# Fitting a nanobody to a charged, strand-rich face of CheW

A surface that mixes acids, bases and exposed hydrocarbon poses an awkward chemical problem: a binder must cover the nonpolar parts while replacing the water it strips from the polar ones. The target here, the chemotaxis protein CheW from Clostridia, offered such a site, built largely from strands. The binder was a nanobody, numbered sequentially along its chain rather than by an antibody convention.

Target sequence: MKEIQVVAFNLAKEEYAIDILAVQEIIRPTAITRVPKAPSYIEGVINLRGNVVPVVNLRHRFGLKEEEQTETSRVIILIINDMKIGITVDNVTEVIRIKEEDIEVPDLSDSLDQRFVQGVGKYNGRLLLLLDLEEILELTT

Starting nanobody: DVQLQESGGGLVQAGGSLRLSCAASGSLSSYYMMGWWRQAPGKEREFVARIDGEGITTLADSVKGRFTISIDSAENTLALQMNRLKPEDTAVYYCFAIDKDTYWGQGTQVTVSS

This is the structural model for those sequences.
């Protein structure tokens, strides 16, 4: 009955999802300027039409193996709590609707911080980890 | 590549109405999300409205009750009906569409005189 619409994407071998309402745009990677003394999961900043936008390295945030960007790599520009933040992903797979009944509260393994995942969505035989962007980006206080 | 073209901008008095249109080079049914952003002079681009492929809409709080977003399937256009316009609505309005990438139009100027 109730559904959420999500942007699905890959990091390494897993598929993740984020609420499309948080997404401003999806761009191809651009030059990233490193920021000295930033947290290790902050890749740096990019210039988006004259605006400085910090970019989070989700692979690093999740403790995944670092890999070179490819032609499928994307930066998803998010607006959360009136802040613009980019995340680098290996590829965007699609935008889908997931029924609320197909979302389970996670009983997570010790391999991913349980705070980062709101739920696990089931879609056409795929499992998608629905991310809690505020927890991942440390925006809750 | 995807090309978006806005039309319908112009000068209007406060309290008036305008209807913006956005034409796409491909079928609008091929996009997951479409909508409008605007940029006022000296300000950053801000969200106005979006509509998904199933017709579900989201509007910014500043325009709720005044603006309506819709798709005209017969004309293959995205529309933004803007009513009870205020000087604060003065901006360049950009159409956007999302598949695995985001595409932007070139913008159309809307000027609301007090």
């Amino acid at each position: 009955m109730k559904e959420i619409q999500v942007v699905a994407f890959n990091l390494a071998k897993e598929e993740y999802a984020i609420d499309i309402l948080a997404v401003q745009e999806i761009i191809r990677p651009t030059a990233i300027t490193r920021v000295p003394k930033a947290p290790s999961y902050i890749e740096g900043v990019i210039n988006l039409r004259g605006n400085v936008v910090p970019v989070v390295n989700l692979r690093h945030r999740f403790g995944l193996k670092e890999e070179e960007q490819t032609e499928t790599s994307r930066v998803i520009i998010l607006i959360i709590n009136d802040m613009k933040i980019g995340i680098t992903v290996d590829n965007v797979t699609e935008v889908i609707r997931i029924k609320e009944e197909d979302i389970e509260v996670p009983d997570l393994s010790d391999s991913l911080d349980q705070r980062f995942v709101q739920g696990v969505g089931k879609y056409n035989g795929r499992l998608l980890l629905l991310l809690d962007l505020e927890e991942i980006l440390e925006l809750t206080t | 590549d995807v090309q978006l073209q806005e039309s319908g901008g112009g000068l209007v008095q406060a309290g008036g109405s305008l209807r913006l249109s956005c034409a796409a080079s491909g079928s609008l049914s091929s996009y997951y999300m479409m909508g409008w952003w605007r940029q006022a002079p000296g300000k950053e681009r801000e969200f106005v409205a979006r509509i998904d492929g199933e017709g579900i809409t989201t509007l910014a709080d500043s325009v709720k009750g005044r603006f309506t977003i819709s798709i005209d399937s017969a004309e293959n256009t995205l529309a933004l009906q803007m009513n009870r316009l205020k000087p604060e609505d003065t901006a360049v309005y950009y159409c956007f569409a999302i598949d695995k990438d985001t595409y932007w139009g070139q913008g159309t100027q809307v000027t609301v005189s007090s």

All structures and outcomes here were computed, and none came from an experiment. Each round altered the baseline, the best design up to that point, and was compared with it.

At the start, CDR1 lay against the target's I20, E94 and V95, CDR2 against its Q5, L21 and R97, and CDR3 along its E25 and I26, reaching R28 and R74. The framework added contacts with the target's Q24, E25, R49, N51 and K84.

## CDR3 near the target's R28 and R74

Round 1 introduced D101Q in CDR3, and predicted binding was stronger. The aspartate had formed salt bridges with the target's R28 and R74, whereas glutamine hydrogen-bonded to R28 and rested against it. Exposed salt bridges can yield little once the cost of shedding water is paid, so a longer, neutral amide may have been the better bargain. Q101 joined the baseline.

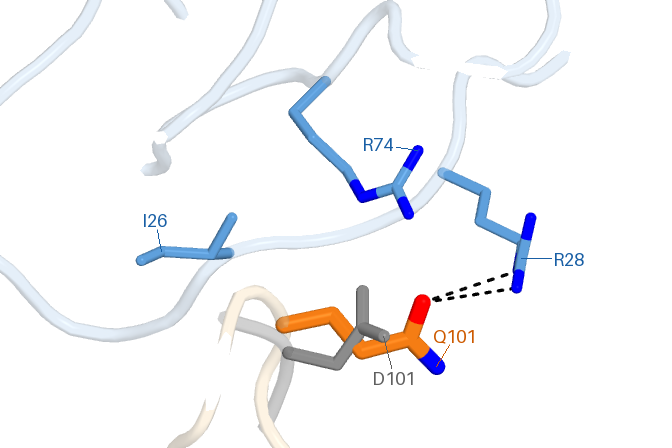
D101Q is shown near I26, R28 and R74, with the old side chain gray, the new one orange and target residues blue. Dashes in these pictures mark polar contacts in a single prediction; the discussion ignores those that don't recur across predictions.

Next door, K100G in round 2 gave a poorer predicted binder. Lysine had only grazed the target's I26, R74, V92 and T93. Glycine fell short of T93, although the binder's Y32 gained a hydrogen bond to that residue's backbone. Such faint contacts explained little; glycine may have made the loop too flexible. K100 stayed.

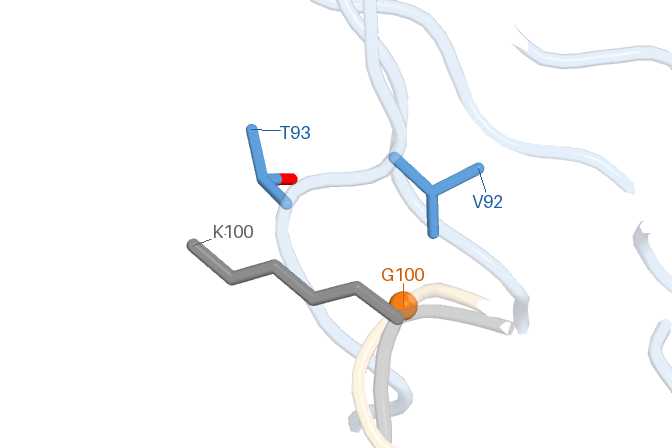
K100G appears beside the target's V92 and T93.

## CDR1 and CDR2 near the target's E94, V95 and R97

In round 3, Y32F+D52N was predicted to destabilize the complex greatly. Y32 in CDR1 had leaned on the target's E94 and V95, while D52 in CDR2 had hydrogen-bonded to its Q5 and formed a salt bridge with R97. The variant, lacking both a hydroxyl and a charge, could not be placed reliably on the target. Either loss could have mattered, and neither replacement was kept.

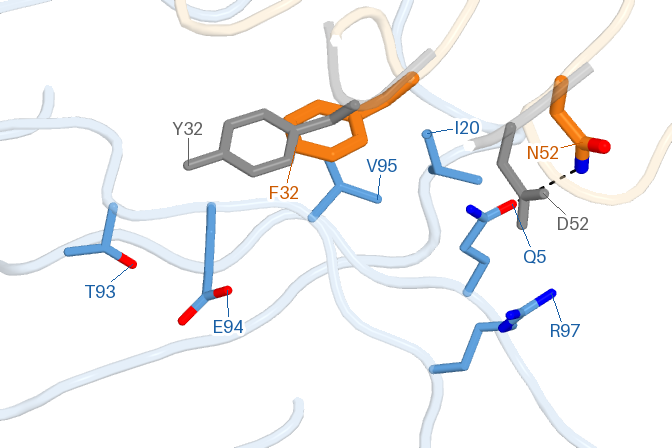
Y32F+D52N is drawn with the target's Q5, E94, V95 and R97.

Round 4 combined Y32L+I56T, and predicted binding was weaker. Leucine kept contact with the target's E94 but lost V95. In CDR2, threonine still lay against the target's R97, as isoleucine had, and added a hydrogen bond to it. The framework's E44 also gained one to the target's N51. These polar gains perhaps failed to repay the lost nonpolar contact, and the baseline stood.

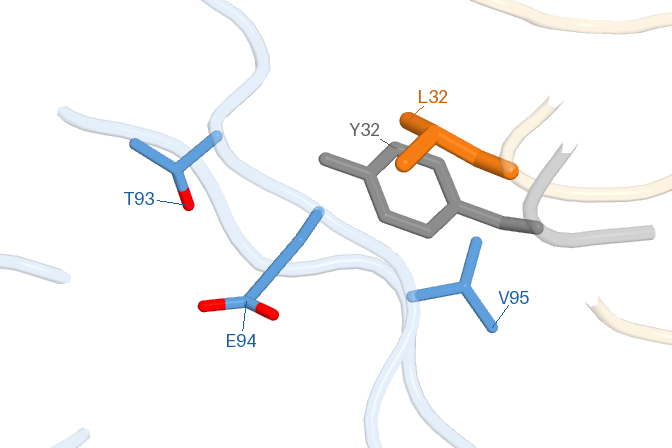
Y32L is shown by the target's T93, E94 and V95.

## Along the target's I26 and across to R97

T102R, alone in round 5, made a far poorer predicted binder. This CDR3 threonine had nestled against the target's E25 and paired backbone to backbone with I26, with a further hydrogen bond to the I26 main chain. Arginine left no dependable binding geometry, despite the acid nearby. The position probably needed a compact side chain with a hydroxyl close to the backbone, and T102 was retained.

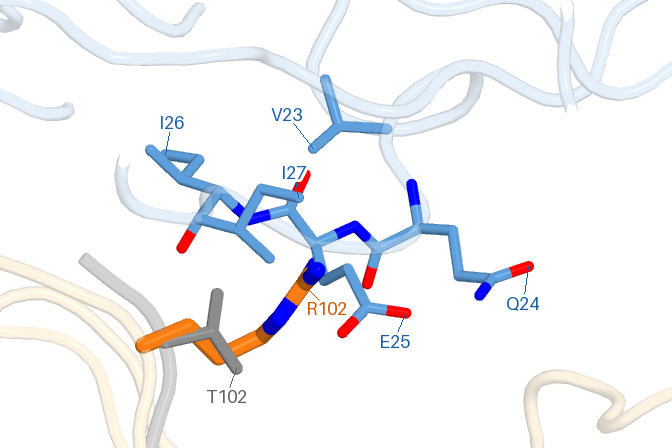
T102R, laid onto the earlier design's pose, is shown along the target's Q24, E25 and I26.

With I56W+I98L, round 6 was predicted to stabilize the complex. Tryptophan took over the contact with the target's R97, offering a broad ring of the kind that suits arginine's flat, charged end. In CDR3, leucine settled onto the target's I26, which isoleucine had only brushed. Elsewhere, the binder's E54 and K100 came to rest on the target's R97 and V92, respectively, and Q101 gained a hydrogen bond to R74. Both replacements entered the baseline, their separate contributions unknown.

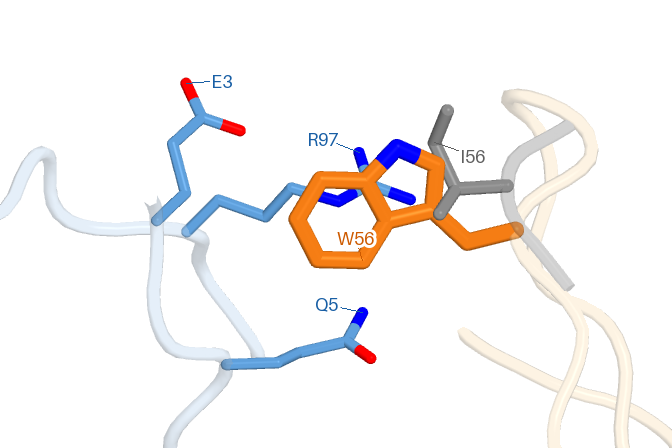
I56W is drawn beside the target's E3, Q5 and R97.

Predicted binding was much weaker after round 7, D52F+T102G. Phenylalanine could not reproduce the aspartate's bonds to the target's Q5 and R97, and glycine removed the side chain that had fitted beside its E25 and I26. With polar anchors gone from two loops, no trustworthy complex emerged, and the pair was dropped.

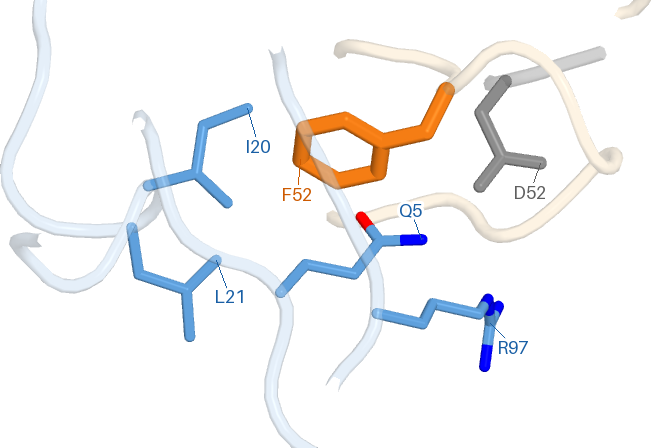
D52F appears among the target's Q5, I20, L21 and R97.

Round 8 placed R50T+W56D in CDR2 and produced a much poorer predicted binder. R50 had only skimmed the target's I20 and L21, while W56 had covered R97. The variant's position on the target was unresolved. Aspartate might seem a natural partner for R97, but the binder's D52 and E54 were already there, so another acid may have crowded like charges together. The baseline was unchanged.

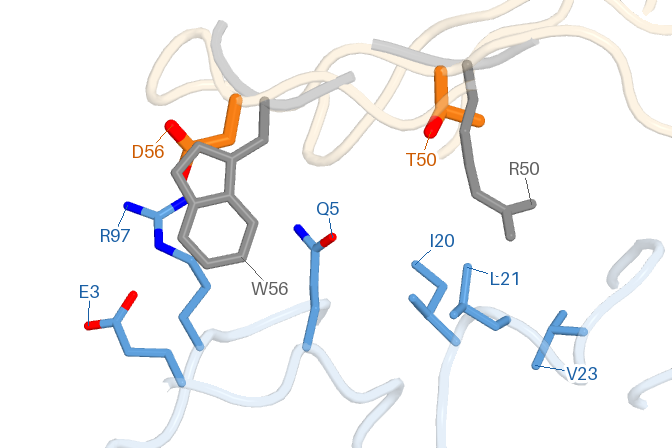
R50T+W56D is shown with the target's E3, Q5, I20, L21 and R97.

## The patch around the target's I20, I26 and V95

Y32R+T102D, in round 9, was predicted to be strongly destabilizing. Tyrosine's contact with the target's E94 and V95 and threonine's fit beside its E25 and I26 gave way to an uncertain docking. Aspartate would have put an acid next to E25, a plausible penalty, though the arginine could also have contributed. Both were discarded.

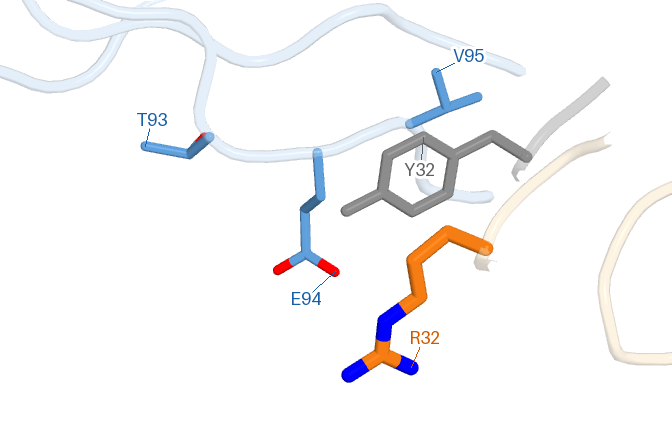
Y32R is drawn near the target's T93, E94 and V95.

For round 10 the replacements were Y32H+L98F, and predicted binding became far weaker. Histidine preserved the contacts with the target's E94 and V95, and phenylalanine spread from I26 onto V92 and V95. However, the binder's M33 lost the target's I20, and K100 lost V92. The bulky ring may have gained its contacts by displacing its neighbors. The pair was not adopted.

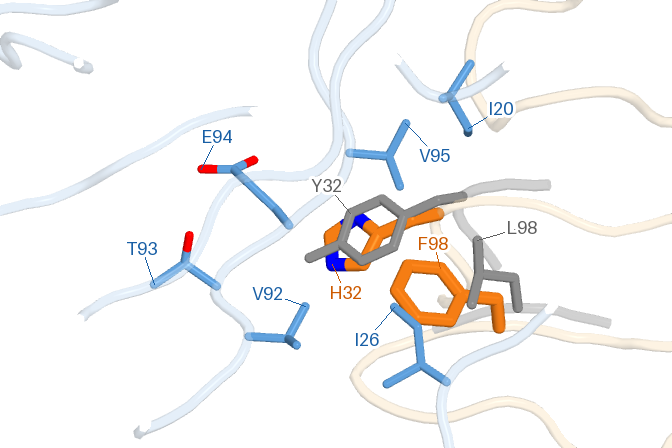
Y32H+L98F is shown with the target's I20, I26, V92, E94 and V95.

Round 11 tested R50A+L98P, a far poorer predicted binder. Alanine removed the long side chain near the target's I20 and L21, and proline replaced the leucine resting on its I26. No convincing arrangement was found. Proline restricts the backbone and could have distorted CDR3, although the shortening in CDR2 may have mattered too. R50 and L98 remained.

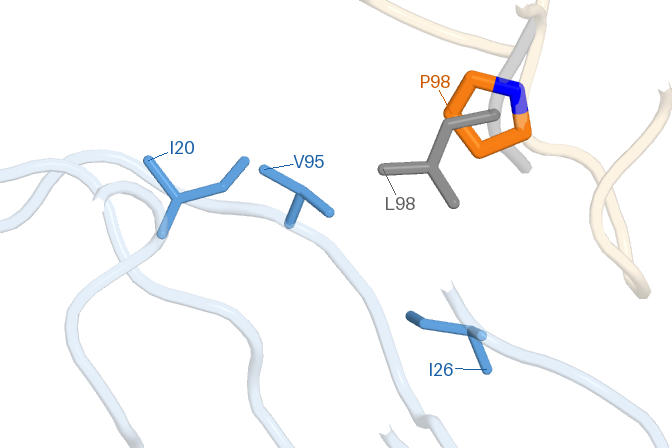
L98P, overlaid on the earlier design's pose, appears near the target's I20, I26 and V95.

Y32L returned by itself in round 12 and weakened predicted binding. This time leucine touched both E94 and V95 on the target, as tyrosine had, and the binder's R50 gained contact with I20. The losses lay in CDR3, where K100 left the target's V92 and Q101 lost its hydrogen bond to R74. The effect therefore seemed indirect, and tyrosine was kept.

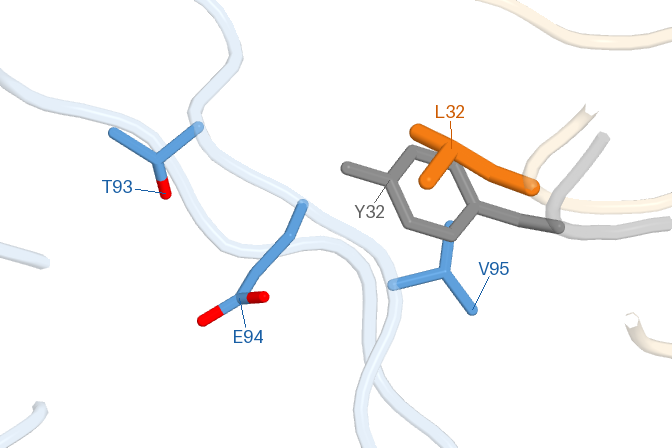
Y32L is drawn against the target's T93, E94 and V95.

Round 13 brought Y32D+M33V into CDR1, yielding a better predicted binder. Aspartate kept the contacts with the target's E94 and V95 and added a hydrogen bond to the V95 backbone. Valine lay on V95, whereas methionine had lain on I20. The binder's R50 now rested on I20 and hydrogen-bonded to the target's Q5, and K100 bonded to its T93 backbone. In exchange, the binder's D52 lost its bond to Q5, while E54 and K100 eased off R97 and V92. Smaller side chains may have allowed a closer fit, despite putting an acid near E94. The two were carried forward together.

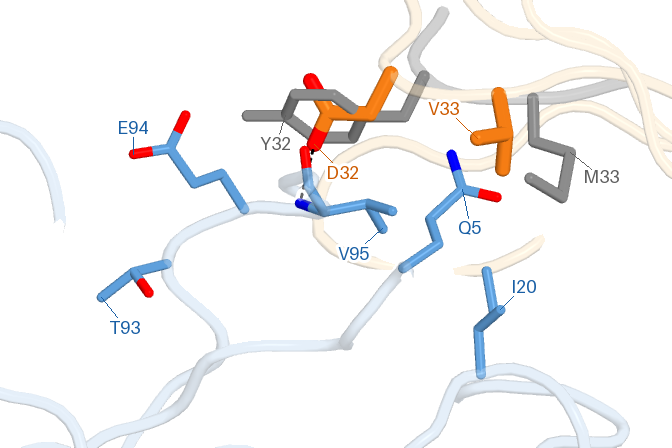
Y32D+M33V is shown with the target's Q5, I20, E94 and V95.

## Around the target's Q5, I20 and V95

In round 14, R50E+L98I was predicted to destabilize the complex severely. The binder's R50 had linked the target's Q5 and I20, and L98 now touched both I26 and V95. The variant had no reliable placement. Glutamate reversed a charge in an already acidic CDR2, while isoleucine restored a shape that had earlier made only faint contact. Neither was retained.

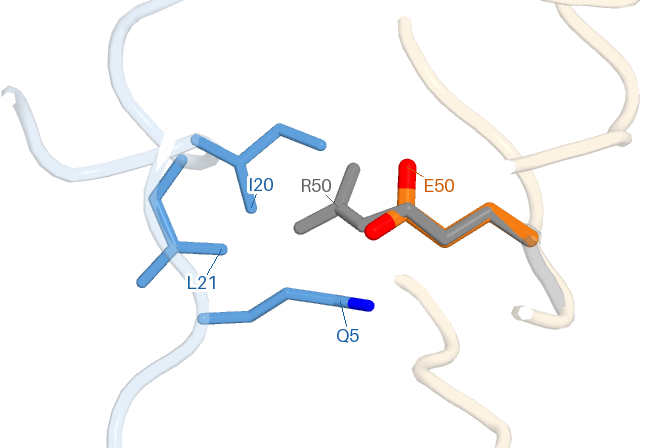
R50E, laid onto the earlier design's pose, is shown near the target's Q5, I20 and L21.

V33Y+R50K followed in round 15, with much weaker predicted binding. Tyrosine reached the target's I20 as well as V95, but lysine merely grazed Q5, I20 and L21, losing arginine's hydrogen bond. The binder's D32 also slipped off the target's E94, and W56 off Q5. The large ring may have wedged the surfaces apart, and the baseline held.

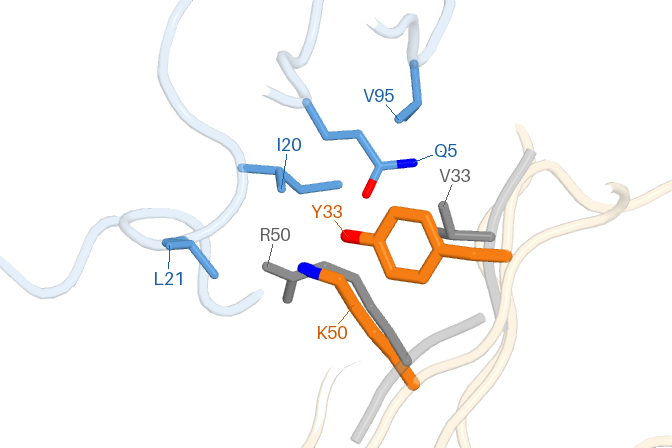
V33Y+R50K appears with the target's Q5, I20, L21 and V95.

Round 16 joined V33M+T102Q and gave a far poorer predicted binder. The valine on the target's V95 reverted to methionine, the threonine beside its E25 and I26 became a longer amide, and the docking was again uncertain. Methionine had been compatible with earlier baselines, which cast suspicion on glutamine without isolating it. Both were rejected.

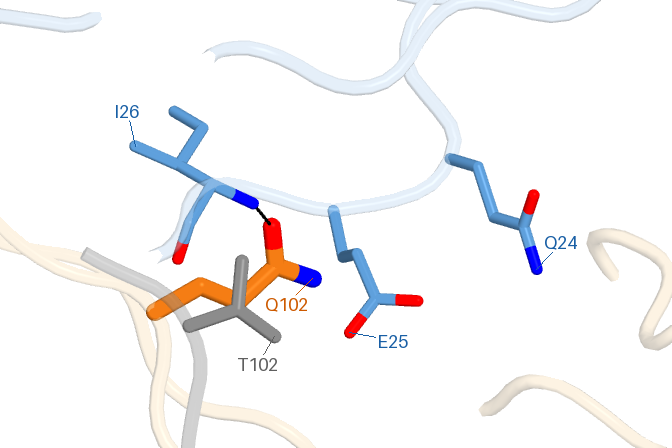
T102Q is drawn along the target's Q24, E25 and I26.

Predicted binding was weaker with V33I+R50K in round 17. Isoleucine touched the target's I20 and V95, while lysine kept the hydrogen bond to Q5 but lost I20. The binder's D52 regained its bond to Q5 and E54 its close contact with R97, but D32 lost the target's E94. The pair was set aside. Since R50K also appeared in round 15, the milder setback suggested that isoleucine fitted here more easily than tyrosine.

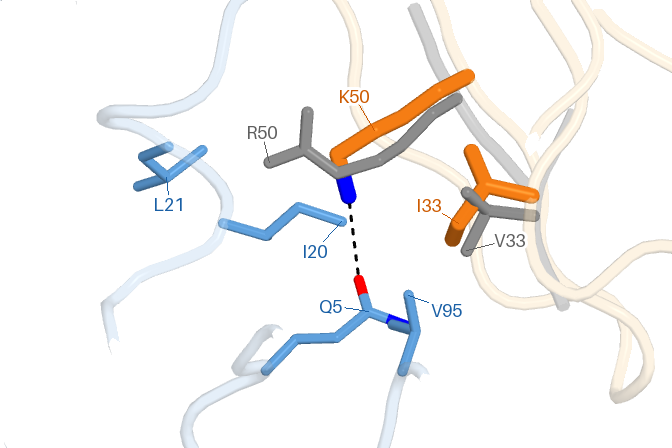
V33I+R50K is shown beside the target's Q5, I20, L21 and V95.

## What this face of CheW wanted

The best design was the baseline from round 13, carrying Y32D+M33V+I56W+I98L+D101Q. It was a far better predicted binder than the starting nanobody, with a confidently modelled interface.

Final nanobody: DVQLQESGGGLVQAGGSLRLSCAASGSLSSYDVMGWWRQAPGKEREFVARIDGEGWTTLADSVKGRFTISIDSAENTLALQMNRLKPEDTAVYYCFALDKQTYWGQGTQVTVSS

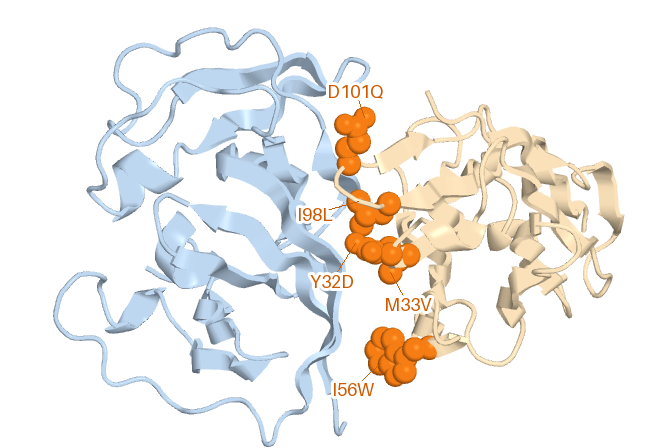
The whole final complex is shown with the target pale blue, the binder pale orange and side chains that differ from the start as orange spheres.

In CDR3, the predictions favored compact, hydrogen-bonding T102 along the target's E25 and I26, neutral Q101 by its R28 and R74, lysine over glycine at 100, and L98 on the target's I26 and V95. In CDR1, they favored the small pair D32 and V33 at the target's V95. In CDR2, they favored R50 spanning the target's Q5 and I20, with acidic D52 and aromatic W56 around R97, although this evidence came from paired replacements. The binder's E54 and its framework residues W37, E44, R45 and W104 also contacted the target but were never varied.

The predictions argued against arginine at 102, leucine at 32 and glycine at 100, each tested alone. Less directly, they discouraged any other departure from T102, loss of R50 or D52, an acid at 56, and bulky rings at 33 or 98. Overall, they favored side chains that fitted the site and bonded to the target's backbone over simply adding bulk or opposite charge.